The target is demethylmenaquinone methyltransferase from Bacillales: MSQEELDQQSKLEKVHNVFEKVSPGYDKMNAVISFQLHKGWRKETMDDMMIVQGAKALDVCCGTADWTLSMAEAVGEEGEVIGFDFSANMLAEGQKKVDASSFENITLIEGNAMELPFEDNSFDYVTIGFGLRNVPDYLTVLKEINRVLKPGGLFACLETSQPTLPVYRQLYFGYFKYVMPLFGRVFAKSYKEYAWLNDSTRLFPDKERLAQLLVKAGFVAVTYKSFSGGAAATHMGVKKS

The starting design is a 68-residue minibinder: MRFPSLEEVIEHHGRKMRRDLRKIEETLANAGLYSPEEVRAKVAEALESIDFHFRFFIANVEELKRRQ

Co-folded model of the target and the binder:
């Protein structure tokens, strides 16, 4: 096993451990921290995807299935949504939400996004929300997403980003460095895990580098836009017909 | 089942671009509430969004013309 393979396994194990520890309080922390910002960013992204009723969609790194549920509403009863995540604890919480809903077209699957268990050209839409930053190898996951999309299918990635405006950059890093970990201690009792997650956001590629990775993974028509002073961005790409 | 037509996709992105233009107008009208750097950043973000929507807008206009 190469050093790169050992390093990727170590990162994957650490990410898995972090999400297992924080899953029971994750939604409460999102509501407290975001002041509804996450919902607004997701809503804007969903509006722009113009999801077709009857479509088949995949939510990669779905966590507790919030975006998965939104996609189920958009594809309608004749559509299908698969939520896919590495954390059994996150999926157990997501399954409770799915069971409490009226949707009958959602399937949650545990697995590794580095190797998606789906055939080529299977999905009309693929999303990943706030999970790409935690995968061991961005390009490998993006190539898998491109593989499972149908020709002409749409990929949307919503992630936190480093603000480009100096004032917003200082507030952004102060918020993540000092505020986010405190909420982790209150809700998830996992301060070290939240501090690690905050640091991993700083290592994530900026908007232009991520767009270049999408192109490298085989997407065309790649574009992005920012929200809230650069605190988050959505990237979209189309699988070549 | 009904899929969005090319015209509906074009109209969606056109609406979003008009919204972003209004955000620029509002930012400039309220410029005294911000530093010059903040004004530039807010306008740049809106222009980034306009570019995003324009790409989808023009691609679908071109496809609509090709089908005619």
């Amino acid at each position: 096993m190469s050093q790169e393979e050992l390093d990727q396994q170590s990162k994957l194990e650490k990410v898995h451990n972090v999400f297992e520890k924080v899953s029971p309080g994750y939604d409460k922390m999102n509501a407290v921290i975001s002041f509804q910002l996450h919902k607004g960013w997701r809503k804007e992204t969903m509006d722009d995807m113009m999801i077709v009723q009857g479509a088949k969609a995949l939510d990669v790194c779905c966590g507790t299935a919030d975006w998965t549920l939104s996609m189920a509403e958009a594809v309608g009863e004749e559509g299908e949504v698969i939520g896919f995540d590495f954390s059994a604890n996150m999926l157990a919480e997501g399954q409770k939400k799915v069971d409490a809903s009226s949707f009958e077209n959602i399937t949650l699957i545990e697995g590794n996004a580095m190797e998606l268990p789906f055939e080529d050209n299977s999905f009309d839409y693929v999303t990943i929300g706030f999970g790409l930053r935690n995968v061991p190898d961005y390009l490998t996951v993006l190539k898998e997403i491109n593989r499972v999309l149908k020709p002409g299918g749409l990929f949307a990635c919503l992630e936190t980003s480093q603000p480009t405006l100096p004032v917003y950059r200082q507030l952004y890093f102060g918020y993540f460095k000092y505020v986010m970990p405190l909420f982790g201690r209150v809700f998830a009792k996992s301060y070290k895990e939240y501090a690690w997650l905050n640091d991993s956001t700083r290592l994530f590629p900026d908007k232009e580098r991520l767009a270049q990775l999408l192109v490298k993974a085989g997407f065309v028509a790649v574009t992005y836009k920012s929200f809230s002073g650069g605190a988050a961005a959505t990237h979209m790409g189309v699988k070549k017909s | 089942m009904r899929f969005p037509s090319l015209e509906e996709v074009i109209e969606h992105h056109g609406r979003k671009m008009r919204r972003d233009l209004r955000k620029i107008e509002e930012t400039l009208a309220n410029a005294g509430l911000y530093s010059p750097e903040e004004v530039r950043a807010k306008v740049a973000e809106a222009l980034e969004s306009i570019d995003f929507h324009f790409r989808f807008f023009i691609a679908n206009v071109e496809e609509l013309k090709r089908r005619q």

The site spans an acidic target helix (E44, D47, D48), a loop with hydrophobic M50 and V52, and strands carrying L154, T223 to F227, and M236. Binder helix 1 lies along the acidic helix and the loop, while helix 2 crosses the strands. All structures and outcomes here are computed, with each swap's effect inferred from a model rather than measured.

Q: What does K42R+R55N, both in helix 2, do to the starting design?

A: It gives a better predicted binder, which becomes the working design. Binder R55 hydrogen-bonds to the target's V222 backbone and rests against T223; the shorter, neutral asparagine bonds to T223 instead. Position 42 has no lasting contact either way, so N55 is the likelier cause, though the swaps are not tested separately.

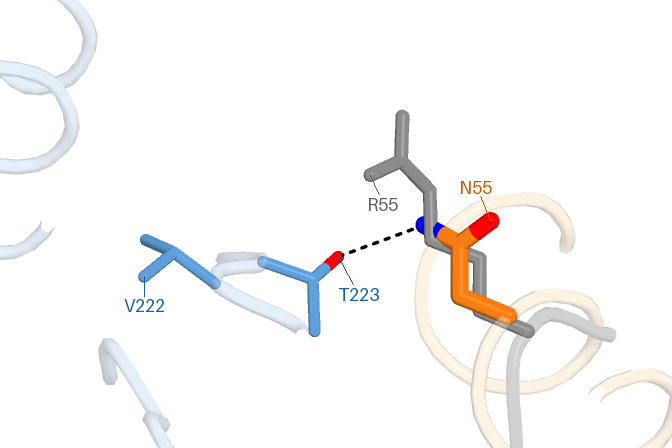
R55N beside target V222 and T223, with the old side chain gray, the new one orange and target residues blue. These views use one predicted model apiece and draw its polar contacts as dashes; the discussion ignores those that don't recur across predictions.

Q: How does E37I+F52Y, also in helix 2, fare?

A: This mutant is less likely to bind, by the model, and is dropped. Binder I37 meets target V167, where glutamate only grazes L165 and P166. Binder Y52 keeps phenylalanine's place among target D48, T223, Y224, K225 and M236, adding a hydrogen bond to D48. This mutant alone cannot tell us which swap hurts.

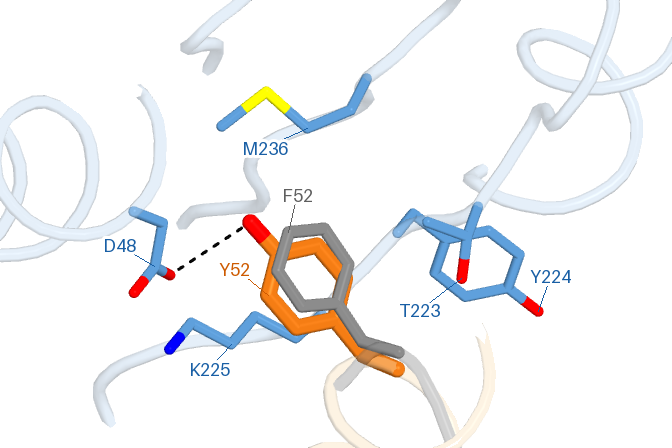
F52Y among target D48, T223, Y224, K225 and M236.

Q: What about H12F in helix 1?

A: The result is a poorer predicted binder, so H12 stays. Both rings lie against target D47, D48 and M50, but only histidine hydrogen-bonds to D48 and the D47 backbone. This acidic edge probably favors a ring with polar atoms.

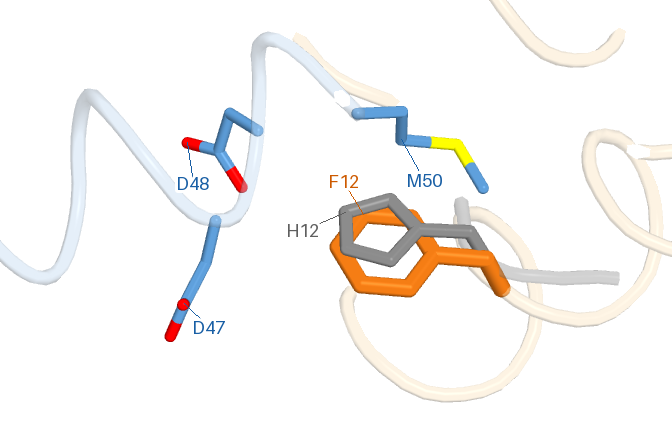
H12F beside target D47, D48 and M50.

Q: And F52Y by itself?

A: By the model it is less likely to bind, and F52 remains. The hydroxyl again bonds to target D48, but binder H12 loses its bond to the target's D47 backbone, and binder F56 leaves target L154. The added polar group may unsettle a snug fit.

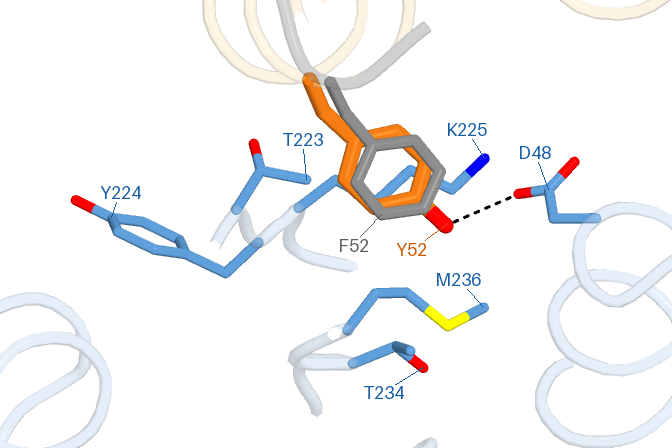
F52Y with target D48, T223 to K225, T234 and M236.

Q: What follows from L33K+F56R, one swap in each helix?

A: The pair makes a better predicted binder and joins the working design. Position 33 makes no stable contact before or after. Binder R56 lies against target L154, T223 and M236 just as phenylalanine does, while binder F52 gains target T234. Arginine's long stem may cover this patch while its charged tip stays hydrated, although K33 could also contribute.

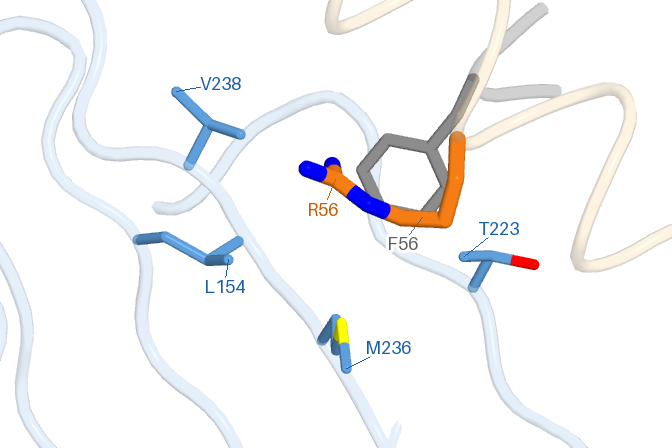
F56R beside target L154, T223, M236 and V238.

Q: Where does F3L, in the binder's opening loop, leave us?

A: The prediction is about the same, so F3 is retained. Either side chain only brushes target V52, which suggests that little depends on its shape.

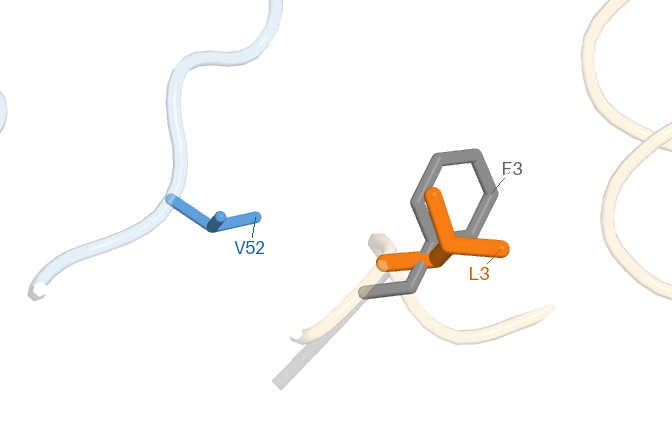
F3L near target V52, with the old binder laid onto the new pose.

Q: What happens with H53Y in helix 2?

A: The mutant is more likely to bind, by the model, and becomes the working design. Histidine hydrogen-bonds only to target K225. Tyrosine bonds to target E44, D48 and K225 and leans on the latter two. Its greater reach plausibly lets it bridge the target's helix and strand.

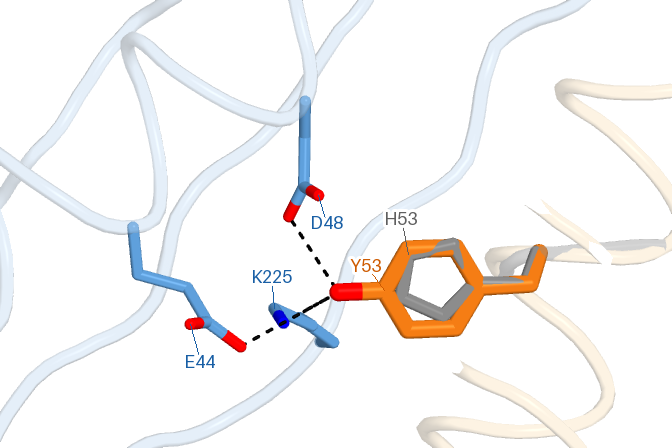
H53Y among target E44, D48 and K225.

Q: How about E63Q, late in helix 2?

A: Predicted binding hardly moves, and the swap is not kept. Glutamate skims target G152 and S241, whereas glutamine hydrogen-bonds to the G152 backbone. At the rim, such a bond may merely replace one to water.

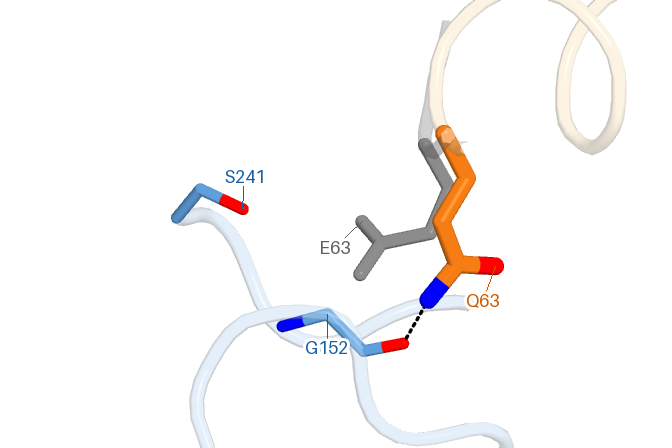
E63Q near target G152 and S241.

Q: What would you expect of R19K+D51S, in helices 1 and 2?

A: It is about as likely to bind, by the model, and the working design stands. Lysine gives up R19's salt bridge to target E44, but also escapes the like charge of target K225, so the effects may cancel. Binder position 51 has only glancing contact with target T223 either way.

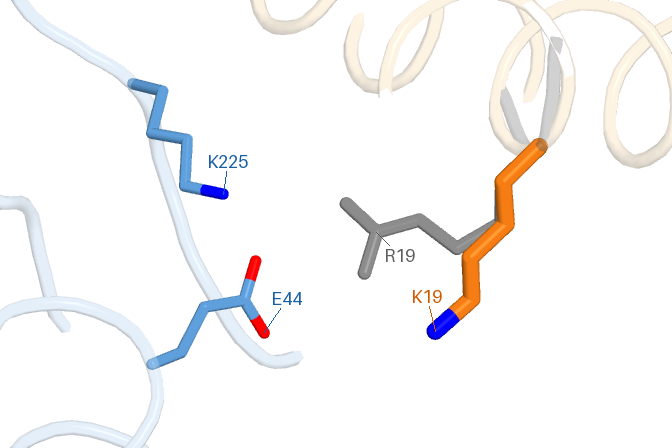
R19K near target E44 and K225.

Q: Suppose we make P4F+Y53S, in the opening loop and helix 2?

A: The prediction stays roughly level, and neither swap is adopted. Serine loses all the tyrosine's contacts with target E44, D48 and K225. Binder F4 keeps proline's contacts with target M50 and V52 and adds I51. A gain at the loop may offset a loss at position 53, but neither swap is tested alone.

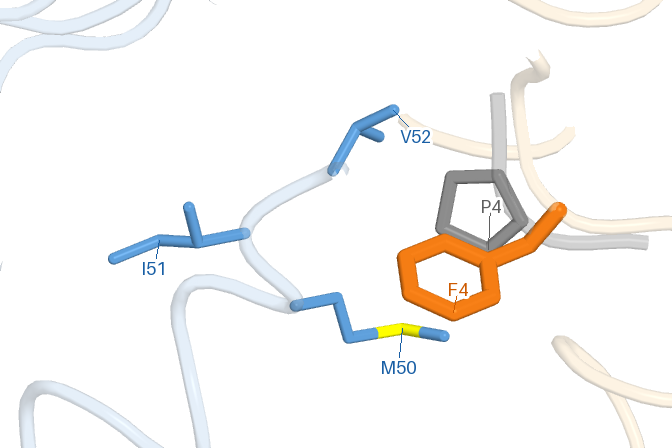
P4F beside target M50, I51 and V52.

Q: What does V9L do in helix 1?

A: It yields a comparable predicted binder, so V9 stays. Both side chains rest on target M50, and the larger leucine finds no new partner.

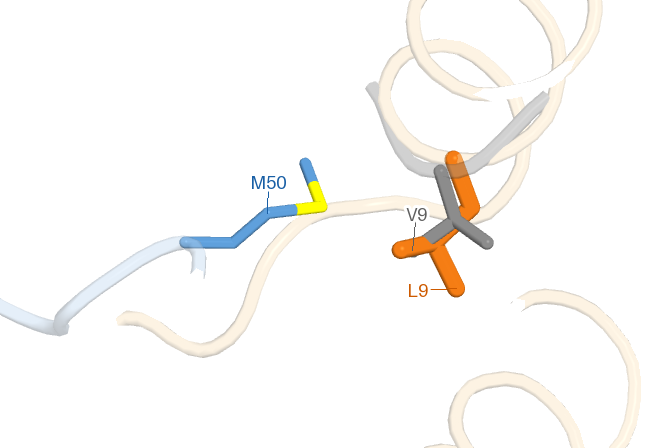
V9L against target M50.

Q: How do the neighboring helix 2 swaps N55Q+R56V turn out?

A: They make a far poorer predicted binder and are discarded. Glutamine still touches target T223 but lacks asparagine's hydrogen bond. Valine loses arginine's contacts with target L154 and M236 and scarcely reaches T223. A short, branched side chain probably cannot span this patch, though either swap may contribute.

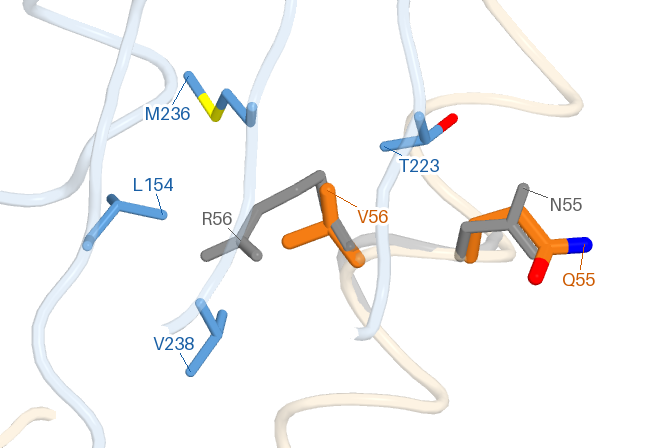
N55Q+R56V beside target L154, T223, M236 and V238.

Q: And E37M, early in helix 2?

A: The model sees little difference in the likelihood of binding, and E37 remains. Neither glutamate nor methionine holds a consistent target contact here.

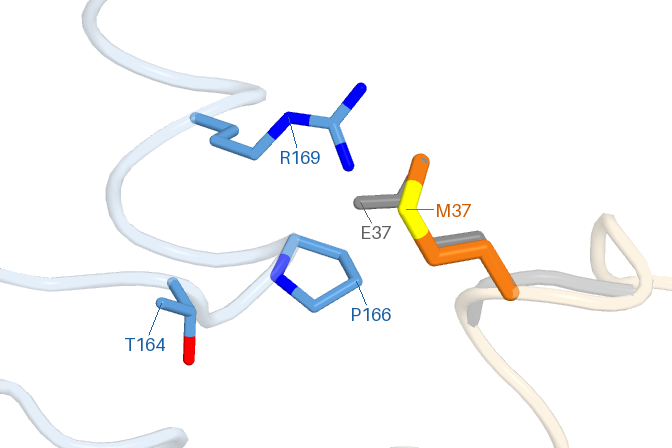
E37M with target T164, P166 and R169.

Q: What comes of E38R+E48F, along the same helix?

A: This mutant is much less likely to bind, by the model, and is set aside. Binder E48 forms a salt bridge with target K207, hydrogen-bonds to the side chain and backbone of S226, and lies along Y224 and K225. Phenylalanine manages only a faint touch on Y224. Losing that network probably dominates, but binder R38 also gives up glutamate's contact with target L165.

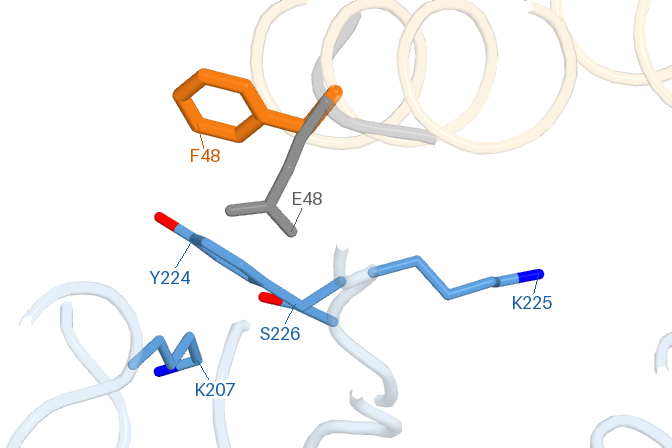
E48F among target K207, Y224, K225 and S226.

Q: What is your guess for Y53Q+R56K, a turn apart in helix 2?

A: It is a far poorer predicted binder, so Y53 and R56 stay. Of tyrosine's contacts, glutamine retains just a hydrogen bond to target D48. Lysine keeps target T223 and M236 but misses L154, so it matches arginine's charge without its coverage. Since serine at 53 is tolerated alongside P4F, we cannot assume that losing tyrosine explains everything.

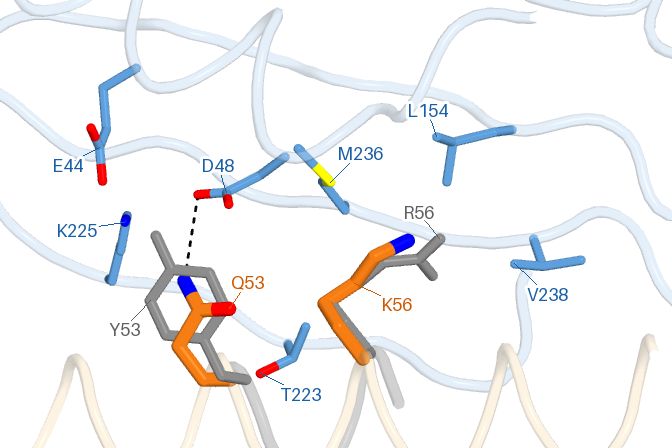
Y53Q+R56K with target E44, D48, L154, T223, K225 and M236.

Q: What if the opening loop and helix 1 change together, as R2S+V9L?

A: Predicted binding is essentially unchanged, and neither swap is carried forward. Binder position 2 only grazes target V52 as arginine or serine, and L9 again takes over valine's contact with target M50.

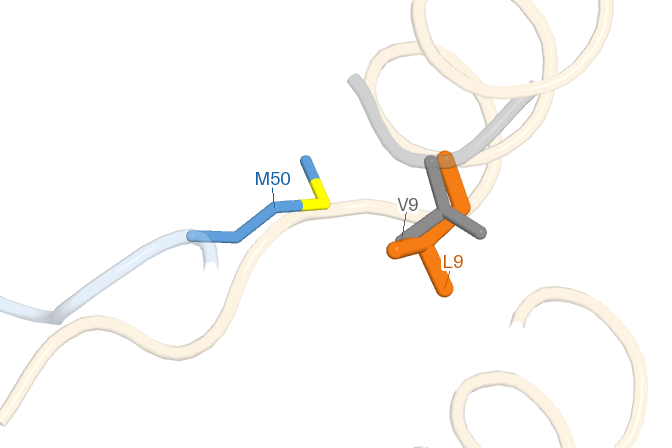
V9L beside target M50.

Q: How does E8D+R19S in helix 1 compare?

A: By the model it is about equally likely to bind, leaving the working design as it is. Either acid at position 8 just skims target M50. Serine removes both R19's salt bridge to target E44 and its closeness to K225, again a possible trade. Binder E37 gains a salt bridge to target R169, while binder Y53 loses its bond to target E44, which therefore looks dispensable.

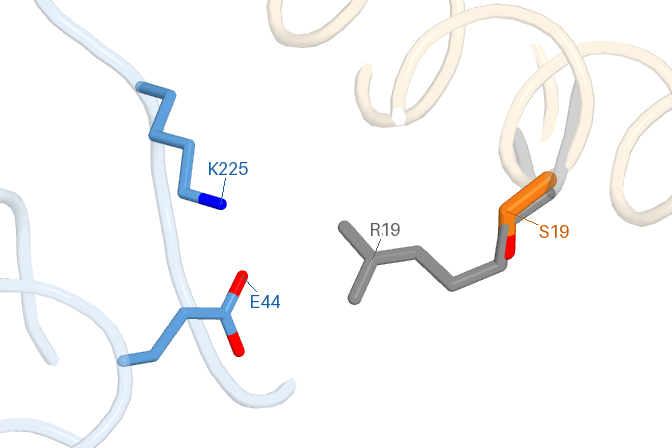
R19S near target E44 and K225.

The best design overall carries L33K+K42R+H53Y+R55N+F56R and is a far better predicted binder than the start, with a confidently modelled interface: MRFPSLEEVIEHHGRKMRRDLRKIEETLANAGKYSPEEVRARVAEALESIDFYFNRFIANVEELKRRQ

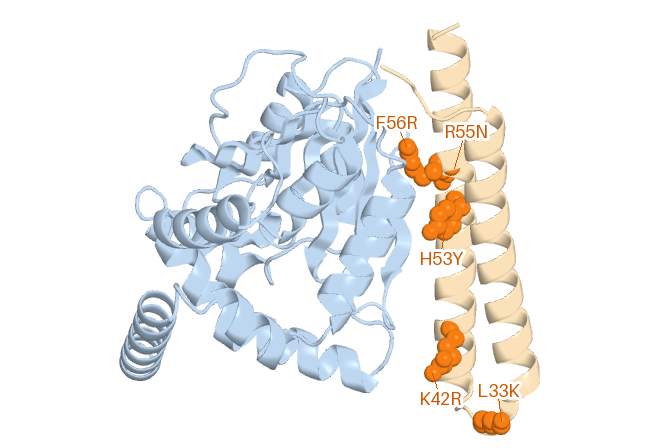
The final complex, with the target pale blue, the binder pale orange and side chains that differ from the start as orange spheres.

So what does this target want? The predictions favor a binder helix laid across its strands, with glutamate at 48 to meet target K207 and S226, phenylalanine at 52 against target Y224 and M236, and tyrosine at 53 linking target D48 and K225. They also favor asparagine at 55 for target T223 and a long side chain at 56, with arginine in the best design, to cover target L154 and M236. The evidence for positions 48, 55 and 56 comes from paired swaps and is less certain. On helix 1, hydrogen-bonding histidine is preferred at 12; nearby binder K16 forms salt bridges with the target's acidic helix but is never varied.

The predictions argue against phenylalanine at 12 or 48, tyrosine at 52, and probably valine or lysine at 56. Binder positions 2, 3, 8, 9, 19, 51 and 63 tolerate the swaps tried. An added hydrogen bond is no guarantee of predicted gain: it seems to help where it extends the central interface without disturbing its neighbors.